The target is a FeoA domain protein from Clostridiaceae, a member of a family associated with bacterial ferrous iron uptake. The binder is a 64-residue minibinder built on three helices. Every structure here is a computer prediction, as is every conclusion about binding; nothing has been measured.

Target sequence: MNNTVSLTFQNTCEVLQGSLKLSDVPLGKACKVRTINAQGLLRNRMLDIGIIPDTEIKAMRRNRTGDTTAFLIRGALMALRREESSLIDIELIQEN

Starting binder: NEEAEEIFNEFLRMNEGTMSKKQISKIRSRYYSIARESGGKLSDEEVFDILLDLVAEELFPELQ

Co-folded model of the target and the binder:
Amino acid sequence: MNNTVSLTFQNTCEVLQGSLKLSDVPLGKACKVRTINAQGLLRNRMLDIGIIPDTEIKAMRRNRTGDTTAFLIRGALMALRREESSLIDIELIQEN
Amino acid sequence: NEEAEEIFNEFLRMNEGTMSKKQISKIRSRYYSIARESGGKLSDEEVFDILLDLVAEELFPELQ
Repeated sequence: MNNTVSLTFQNTCEVLQGSLKLSDVPLGKACKVRTINAQGLLRNRMLDIGIIPDTEIKAMRRNRTGDTTAFLIRGALMALRREESSLIDIELIQEN
Repeated sequence: NEEAEEIFNEFLRMNEGTMSKKQISKIRSRYYSIARESGGKLSDEEVFDILLDLVAEELFPELQ
């Protein structure tokens, strides 16, 4: 199956909300943590900084390459690289 | 360059609850070393990019 970037997939597919990663959250959008897929020390580090199930996270700003994003987590800005943020399953928060 | 330094300081203040003073000092030292090598000509966007990478490395050293 060819998965090279659907131009509209982020805007229309509610099924994708259940499988989204923190790395996929658009800037300005908030999400809720569902699952932390990291293991070992990395997992413990994520838990220690407040990345736990049901925590609200907002994607605030991304560097030019898109590899690292500043996320607002419990009132603090934290930088996560794609290799970290892709390990966290999230659910986008509906604003209506 | 003054605006870039303000962005740097604001970012670190927002992270004081998640990083120790030693970690913040390390990030500041590394930032100034990079800025010195660039000749002090970093744009606001470049400063932000550098800060993001430095903070991520400090928070997640296991994924180097």

The target's site combines a helix carrying Leu41, Leu42, Arg45 and Ile49, a strand running from Ala76 to Arg81, and a neighboring stretch from Arg61 to Ala70. Edits are always to the binder. Each mutant is made from, and compared with, the best design so far, called the reference.

Q: Glu57, in the binder's third helix, only grazes target Arg81. What does Glu57Lys do?

A: Predicted binding is essentially unchanged, and the reference stays. Lysine also grazes Arg81, while binder Asp53 loses its hydrogen bond to target Thr68. The charge reversal probably matters little because neither side chain really engages the arginine.

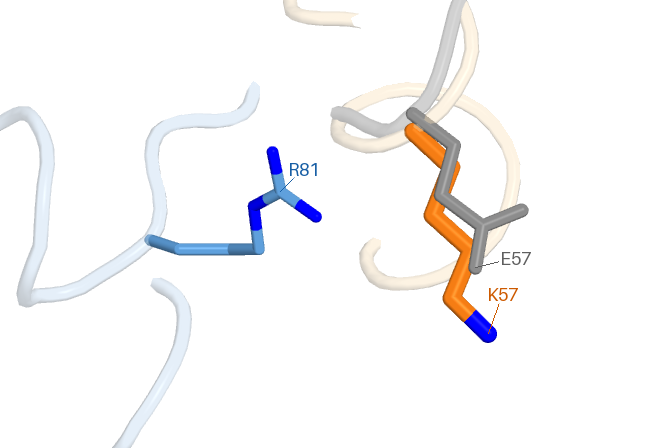
Glu57Lys beside target Arg81, with the old side chain gray, the new one orange and target residues blue. Throughout, dashed lines are the polar contacts of just the one model drawn; the description keeps to bonds found in a majority of the models.

Q: Leu52, in the same helix, rests against target Asn63, Thr68, Ala70 and Ala79. How does Leu52Gly fare?

A: It is predicted to bind more weakly and is dropped. No reliable complex emerges. Glycine likely leaves a gap over these small target residues and may also loosen the helix.

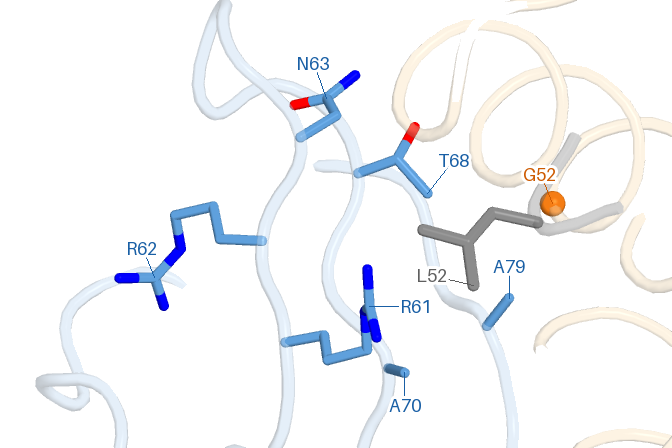
Leu52Gly with target Asn63, Thr68, Ala70 and Ala79.

Q: Phe60, late in the third helix, contacts target Leu42, Arg45, Ile49, Leu80 and Glu84, and its backbone hydrogen-bonds to Arg81. What follows from Phe60Leu?

A: The mutant ranks lower and is discarded. Its placement on the target is uncertain. Leucine is still hydrophobic, but probably cannot fill this pocket as the broad aromatic ring does.

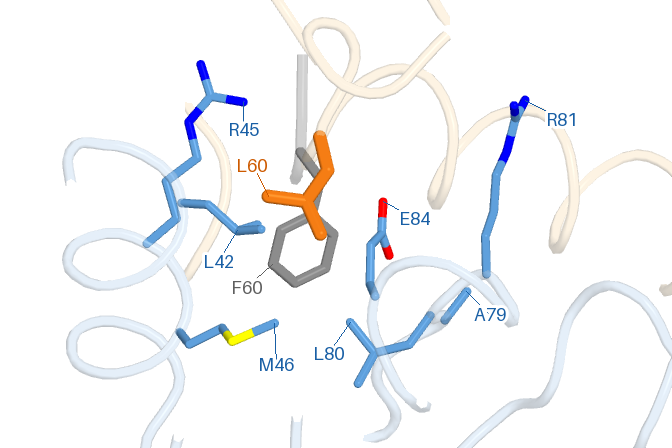
Phe60Leu with target Leu42, Arg45, Leu80 and Glu84.

Q: Met14, in the first helix, leans on target Leu77, while Leu63, in the binder's tail, touches target Leu42, Glu83 and Glu84. What about Met14Lys with Leu63Phe?

A: The pair is computed to be favorable and becomes the reference. Lys14 brushes target Ala76, Phe63 lies on Leu42, and binder Glu62 loses its salt bridge to target Arg45. A ring may cover the exposed leucine better, but the contacts offer no clear explanation and neither edit can be credited alone.

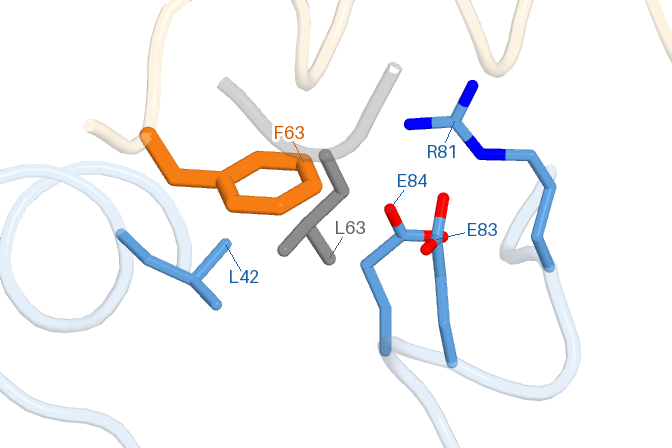
Leu63Phe near target Leu42, Glu83 and Glu84, with the old binder overlaid on the new pose.

Q: Gln23, in the second helix, has no lasting contact with the target. What does Gln23Glu bring?

A: This mutant is predicted to bind more tightly and is kept. Glu23 forms a salt bridge with target Arg45. The added negative charge plausibly helps in this setting, though that need not make the bridge essential.

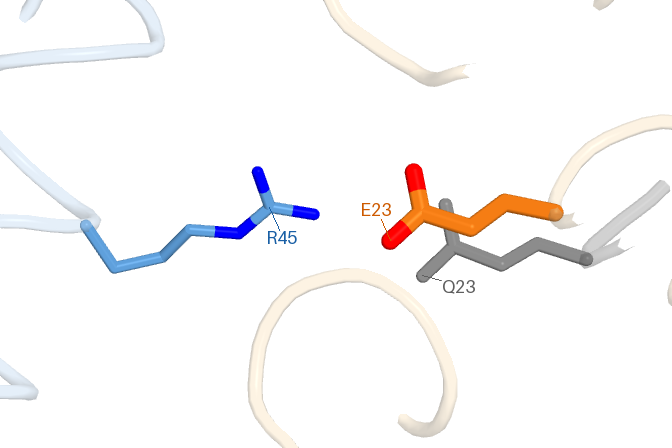
Gln23Glu with target Arg45.

Q: In the third helix, Asp49 touches target Asn63 and forms a salt bridge with Arg64. Leu59 touches target Met78 and hydrogen-bonds through its backbone to Arg45. How do Asp49Pro and Leu59Phe fare together?

A: They rank far lower and are not kept. The prediction finds no dependable binding arrangement. Proline removes the charge and tends to break helices, while phenylalanine may crowd Met78; either could be responsible.

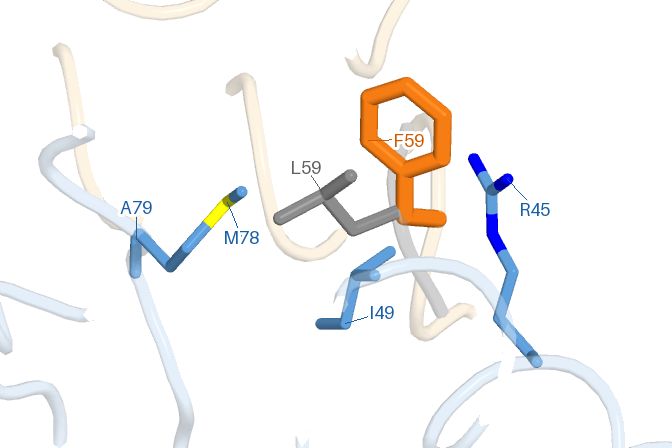
Leu59Phe near target Arg45, Ile49 and Met78, with the mutant overlaid on the earlier design's pose.

Q: Phe11, in the first helix, covers target Leu77. In the third, Glu46 skims target Arg64 and Asp49 pairs with it. What happens with Phe11Arg, Glu46Trp and Asp49Gln?

A: The combination is computed to be strongly unfavorable, so the reference stands. No trustworthy pose results. Placing a charge on hydrophobic Leu77 and removing acids near Arg64 are both plausible costs, but they cannot be separated here.

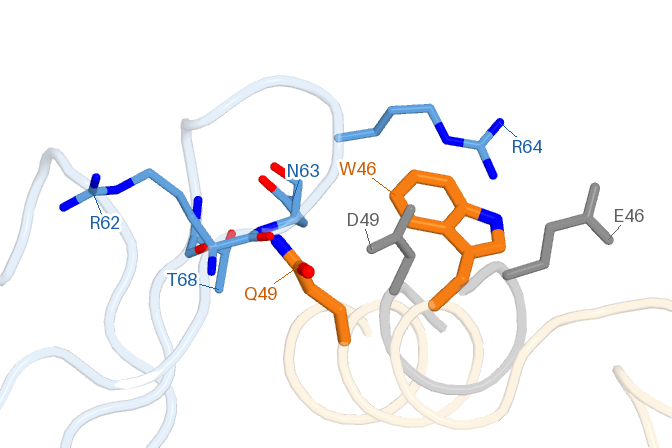
Asp49Gln and Glu46Trp near target Asn63 and Arg64, with the mutant overlaid on the earlier design's pose.

Q: Phe60 occupies its pocket between target Leu42, Ile49 and Leu80, and Phe63 now lies on target Leu41 and Leu42. What about Phe60Leu plus Phe63Tyr?

A: Predicted binding is much weaker, and the mutant is set aside. The complex is again poorly defined. Phe60Leu is the likelier cause, since it already ranks lower on its own.

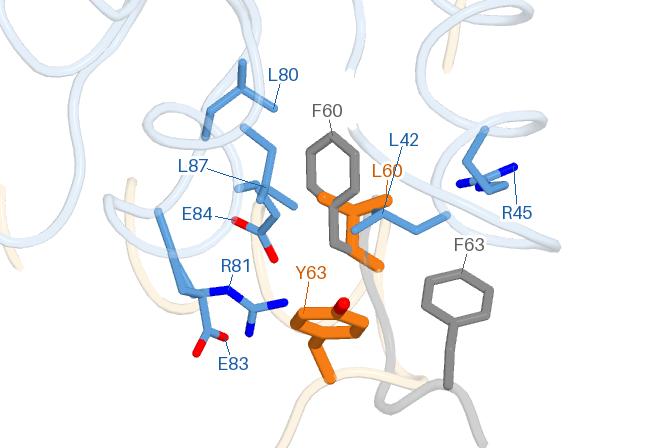
Phe60Leu and Phe63Tyr with target Leu42, Arg45, Leu80 and Glu84.

Q: What does Phe63Tyr do alone, at the tail position over target Leu41 and Leu42?

A: It ranks about level with the reference, which is retained. Tyr63 keeps the Leu41 contact but not the one with Leu42. The hydroxyl seems tolerated, further implicating Phe60Leu in the previous mutant.

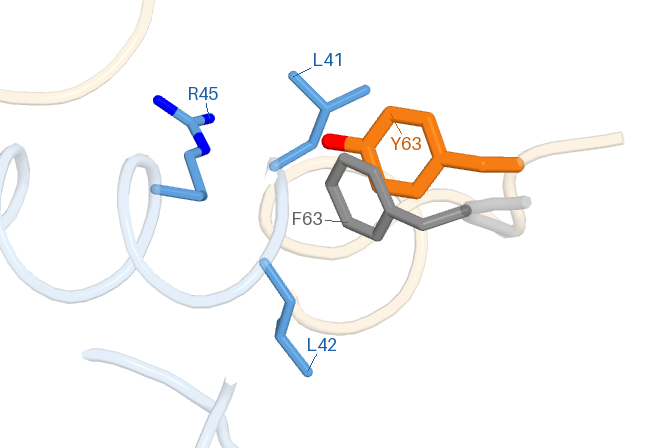
Phe63Tyr with target Leu41, Leu42 and Arg45.

Q: Phe11 sits on target Leu77, and Ala56, in the third helix, lies against target Ala79 and Arg81. What comes of Phe11Ala with Ala56Ile?

A: This mutant ranks much lower and goes no further. It has no convincing pose. Alanine may leave Leu77 uncovered, and branched isoleucine may not fit where the helix runs close to the target strand.

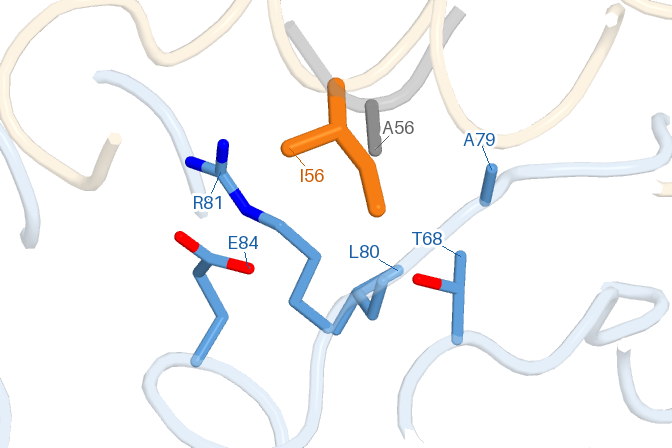
Ala56Ile near target Ala79, Leu80 and Arg81, with the mutant overlaid on the earlier design's pose.

Q: Lys14 brushes target Ala76, and Glu23 pairs with target Arg45. How do Lys14Ser and Glu23Ser compare with the reference?

A: The computed effect is roughly neutral, and neither is adopted. Ser14 settles against Ala76, Ser23 loses the salt bridge, and binder Glu45 gains one with target Arg64. The gains may offset the loss, so the Glu23 bridge appears dispensable.

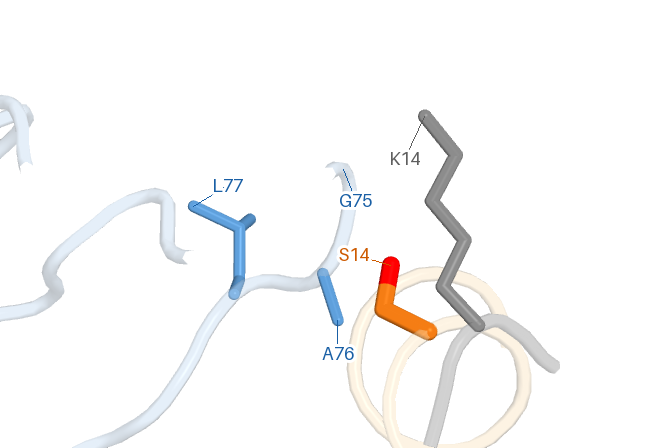
Lys14Ser with target Gly75, Ala76 and Leu77.

Q: Asn15, in the first helix, hydrogen-bonds to the backbone of target Leu77. Thr18, in the following loop, touches target Ile49 and Met78. What do Asn15Ser and Thr18Val do?

A: Together they are predicted to bind more tightly, giving a new reference. Ser15 keeps the hydrogen bond and Val18 keeps both neighbors. Binder Glu45 now touches target Arg64 and Phe63 reaches target Arg45, while Asp53 loses its bond to target Thr68. Valine trades threonine's hydroxyl for a methyl, which may suit this greasy patch, although serine could also contribute.

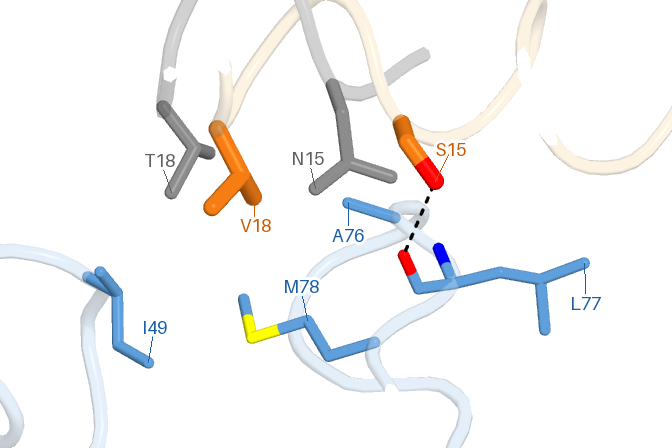
Thr18Val and Asn15Ser with target Ile49, Leu77 and Met78.

Q: Phe48, in the third helix, lies on target Arg61. In the tail, Pro61 has no regular partner and Phe63 touches target Leu41, Leu42 and Arg45. What about Phe48Met, Pro61Lys and Phe63Tyr?

A: The trio ranks higher and is carried forward. Met48 and Tyr63 retain the old contacts, and Lys61 remains unengaged. Binder Leu52 gains target Arg62, while Phe60 loses its backbone bond to target Arg81. These shifts do not explain the gain. Phe63Tyr alone was neutral earlier, so the other edits or the changed background may matter.

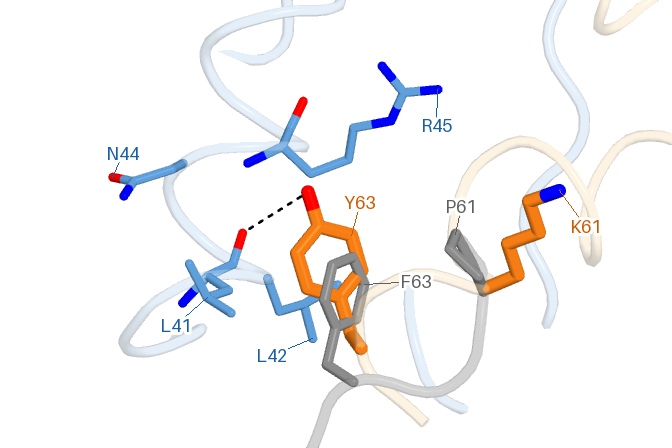
Phe63Tyr and Pro61Lys near target Leu41, Leu42 and Arg45.

Q: Ser15 hydrogen-bonds to the backbone of target Leu77, and Tyr63 covers target Leu41, Leu42 and Arg45. What results from Ser15Pro with Tyr63Lys?

A: The pair is predicted to bind far more weakly and is dropped. Lys63 keeps tyrosine's partners, but Pro15 loses the hydrogen bond. Binder Lys14 shifts to target Ala76, giving up the packing and backbone bond it has by now with Leu77, and Phe60 loses target Ile49. Proline probably disrupts this contact with the strand, though a positive charge near Arg45 may also cost.

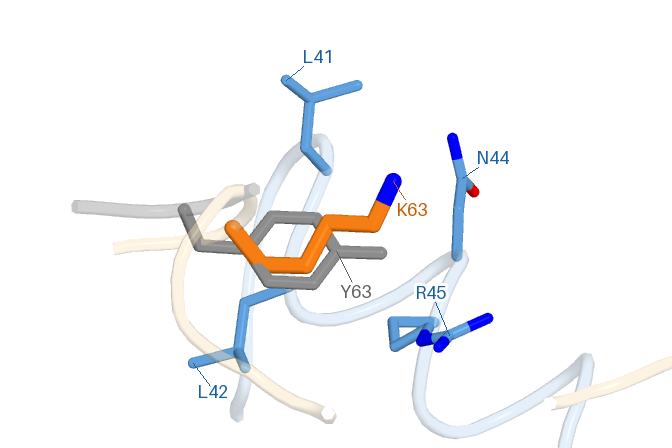
Tyr63Lys with target Leu41, Leu42 and Arg45.

Q: Ser15 bonds to target Leu77, Val18 touches target Ile49 and Met78, and Glu57 grazes target Arg81. How do Ser15Asp, Val18Phe and Glu57Trp fare?

A: They are computed to be very unfavorable, leaving the reference in place. Asp15 makes no stable contact, and Lys14 again loses its hold on Leu77. Phe18 adds target Asp48 to valine's partners, binder Phe11 gains target Ala79, and Trp57 only skims Arg81. Aspartate normally cannot donate a hydrogen bond, and the bulky Phe18 may displace the loop; either could outweigh the added packing.

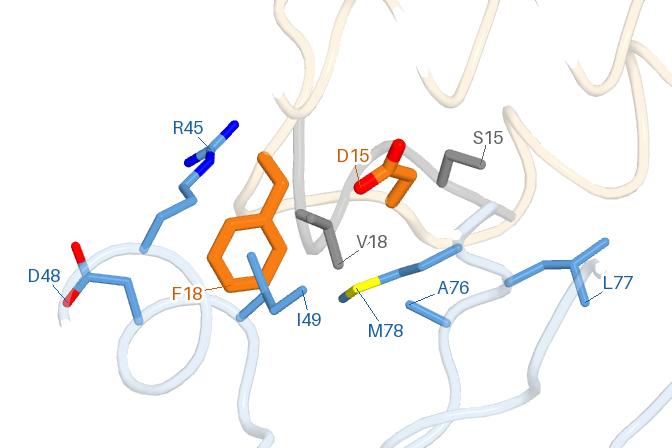
Val18Phe and Ser15Asp with target Asp48, Ile49, Leu77 and Met78.

Q: Ile27, in the second helix, has no consistent target contact, and Glu57 grazes target Arg81. What do Ile27Val and Glu57Asp do?

A: The mutant is predicted to bind more tightly and becomes the reference. Val27 stays off the target, but Asp57 forms a salt bridge with Arg81. Binder Asp53 also packs and pairs with that arginine, while Ala56 loses touch with it. The shorter acid may position its charge better, though an indirect effect of Val27 remains possible.

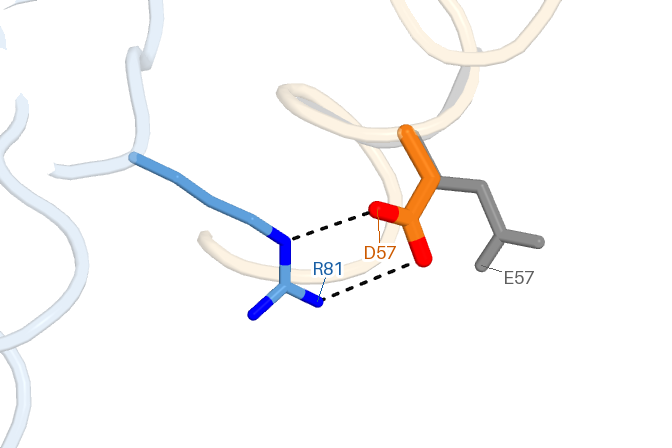
Glu57Asp with target Arg81.

That mutant is the best design overall. It ranks far higher than the start, and its interface is predicted with confidence. Relative to the start it carries Met14Lys, Asn15Ser, Thr18Val, Gln23Glu, Ile27Val, Phe48Met, Glu57Asp, Pro61Lys and Leu63Tyr.

Final binder: NEEAEEIFNEFLRKSEGVMSKKEISKVRSRYYSIARESGGKLSDEEVMDILLDLVADELFKEYQ

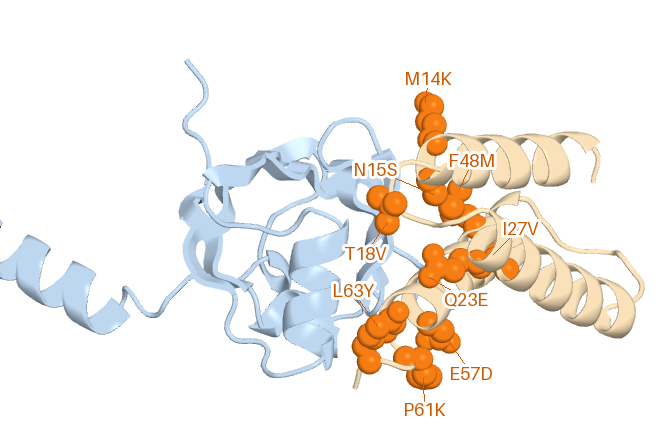
The final complex, with the target pale blue, the binder pale orange and side chains that differ from the start as orange spheres.

The predictions favor a binder whose third helix lays hydrophobic side chains across the site. The clearest evidence is for Phe60, in the pocket lined by target Leu42, Ile49 and Leu80, and Leu52, over target Thr68 and Ala70. Shrinking either lowers the ranking.

Mutants with several edits suggest, less firmly, keeping a small Ala56 against the target strand, Phe11 on target Leu77, and Leu59 and a compact Val18 on target Met78. They also favor a hydrogen-bond donor such as serine at binder position 15, facing the Leu77 backbone, and an aromatic ring at binder position 63, over target Leu41 and Leu42.

Around this core, the predictions favor acids facing the target's arginines: Asp49 for Arg64, Asp53 and Asp57 for Arg81, and, more optionally, Glu23 for Arg45. They argue for avoiding proline at binder positions 15 and 49, extra bulk at 18, 56 and 59, and the loss of the Phe11 ring, although each of these appears only alongside other edits.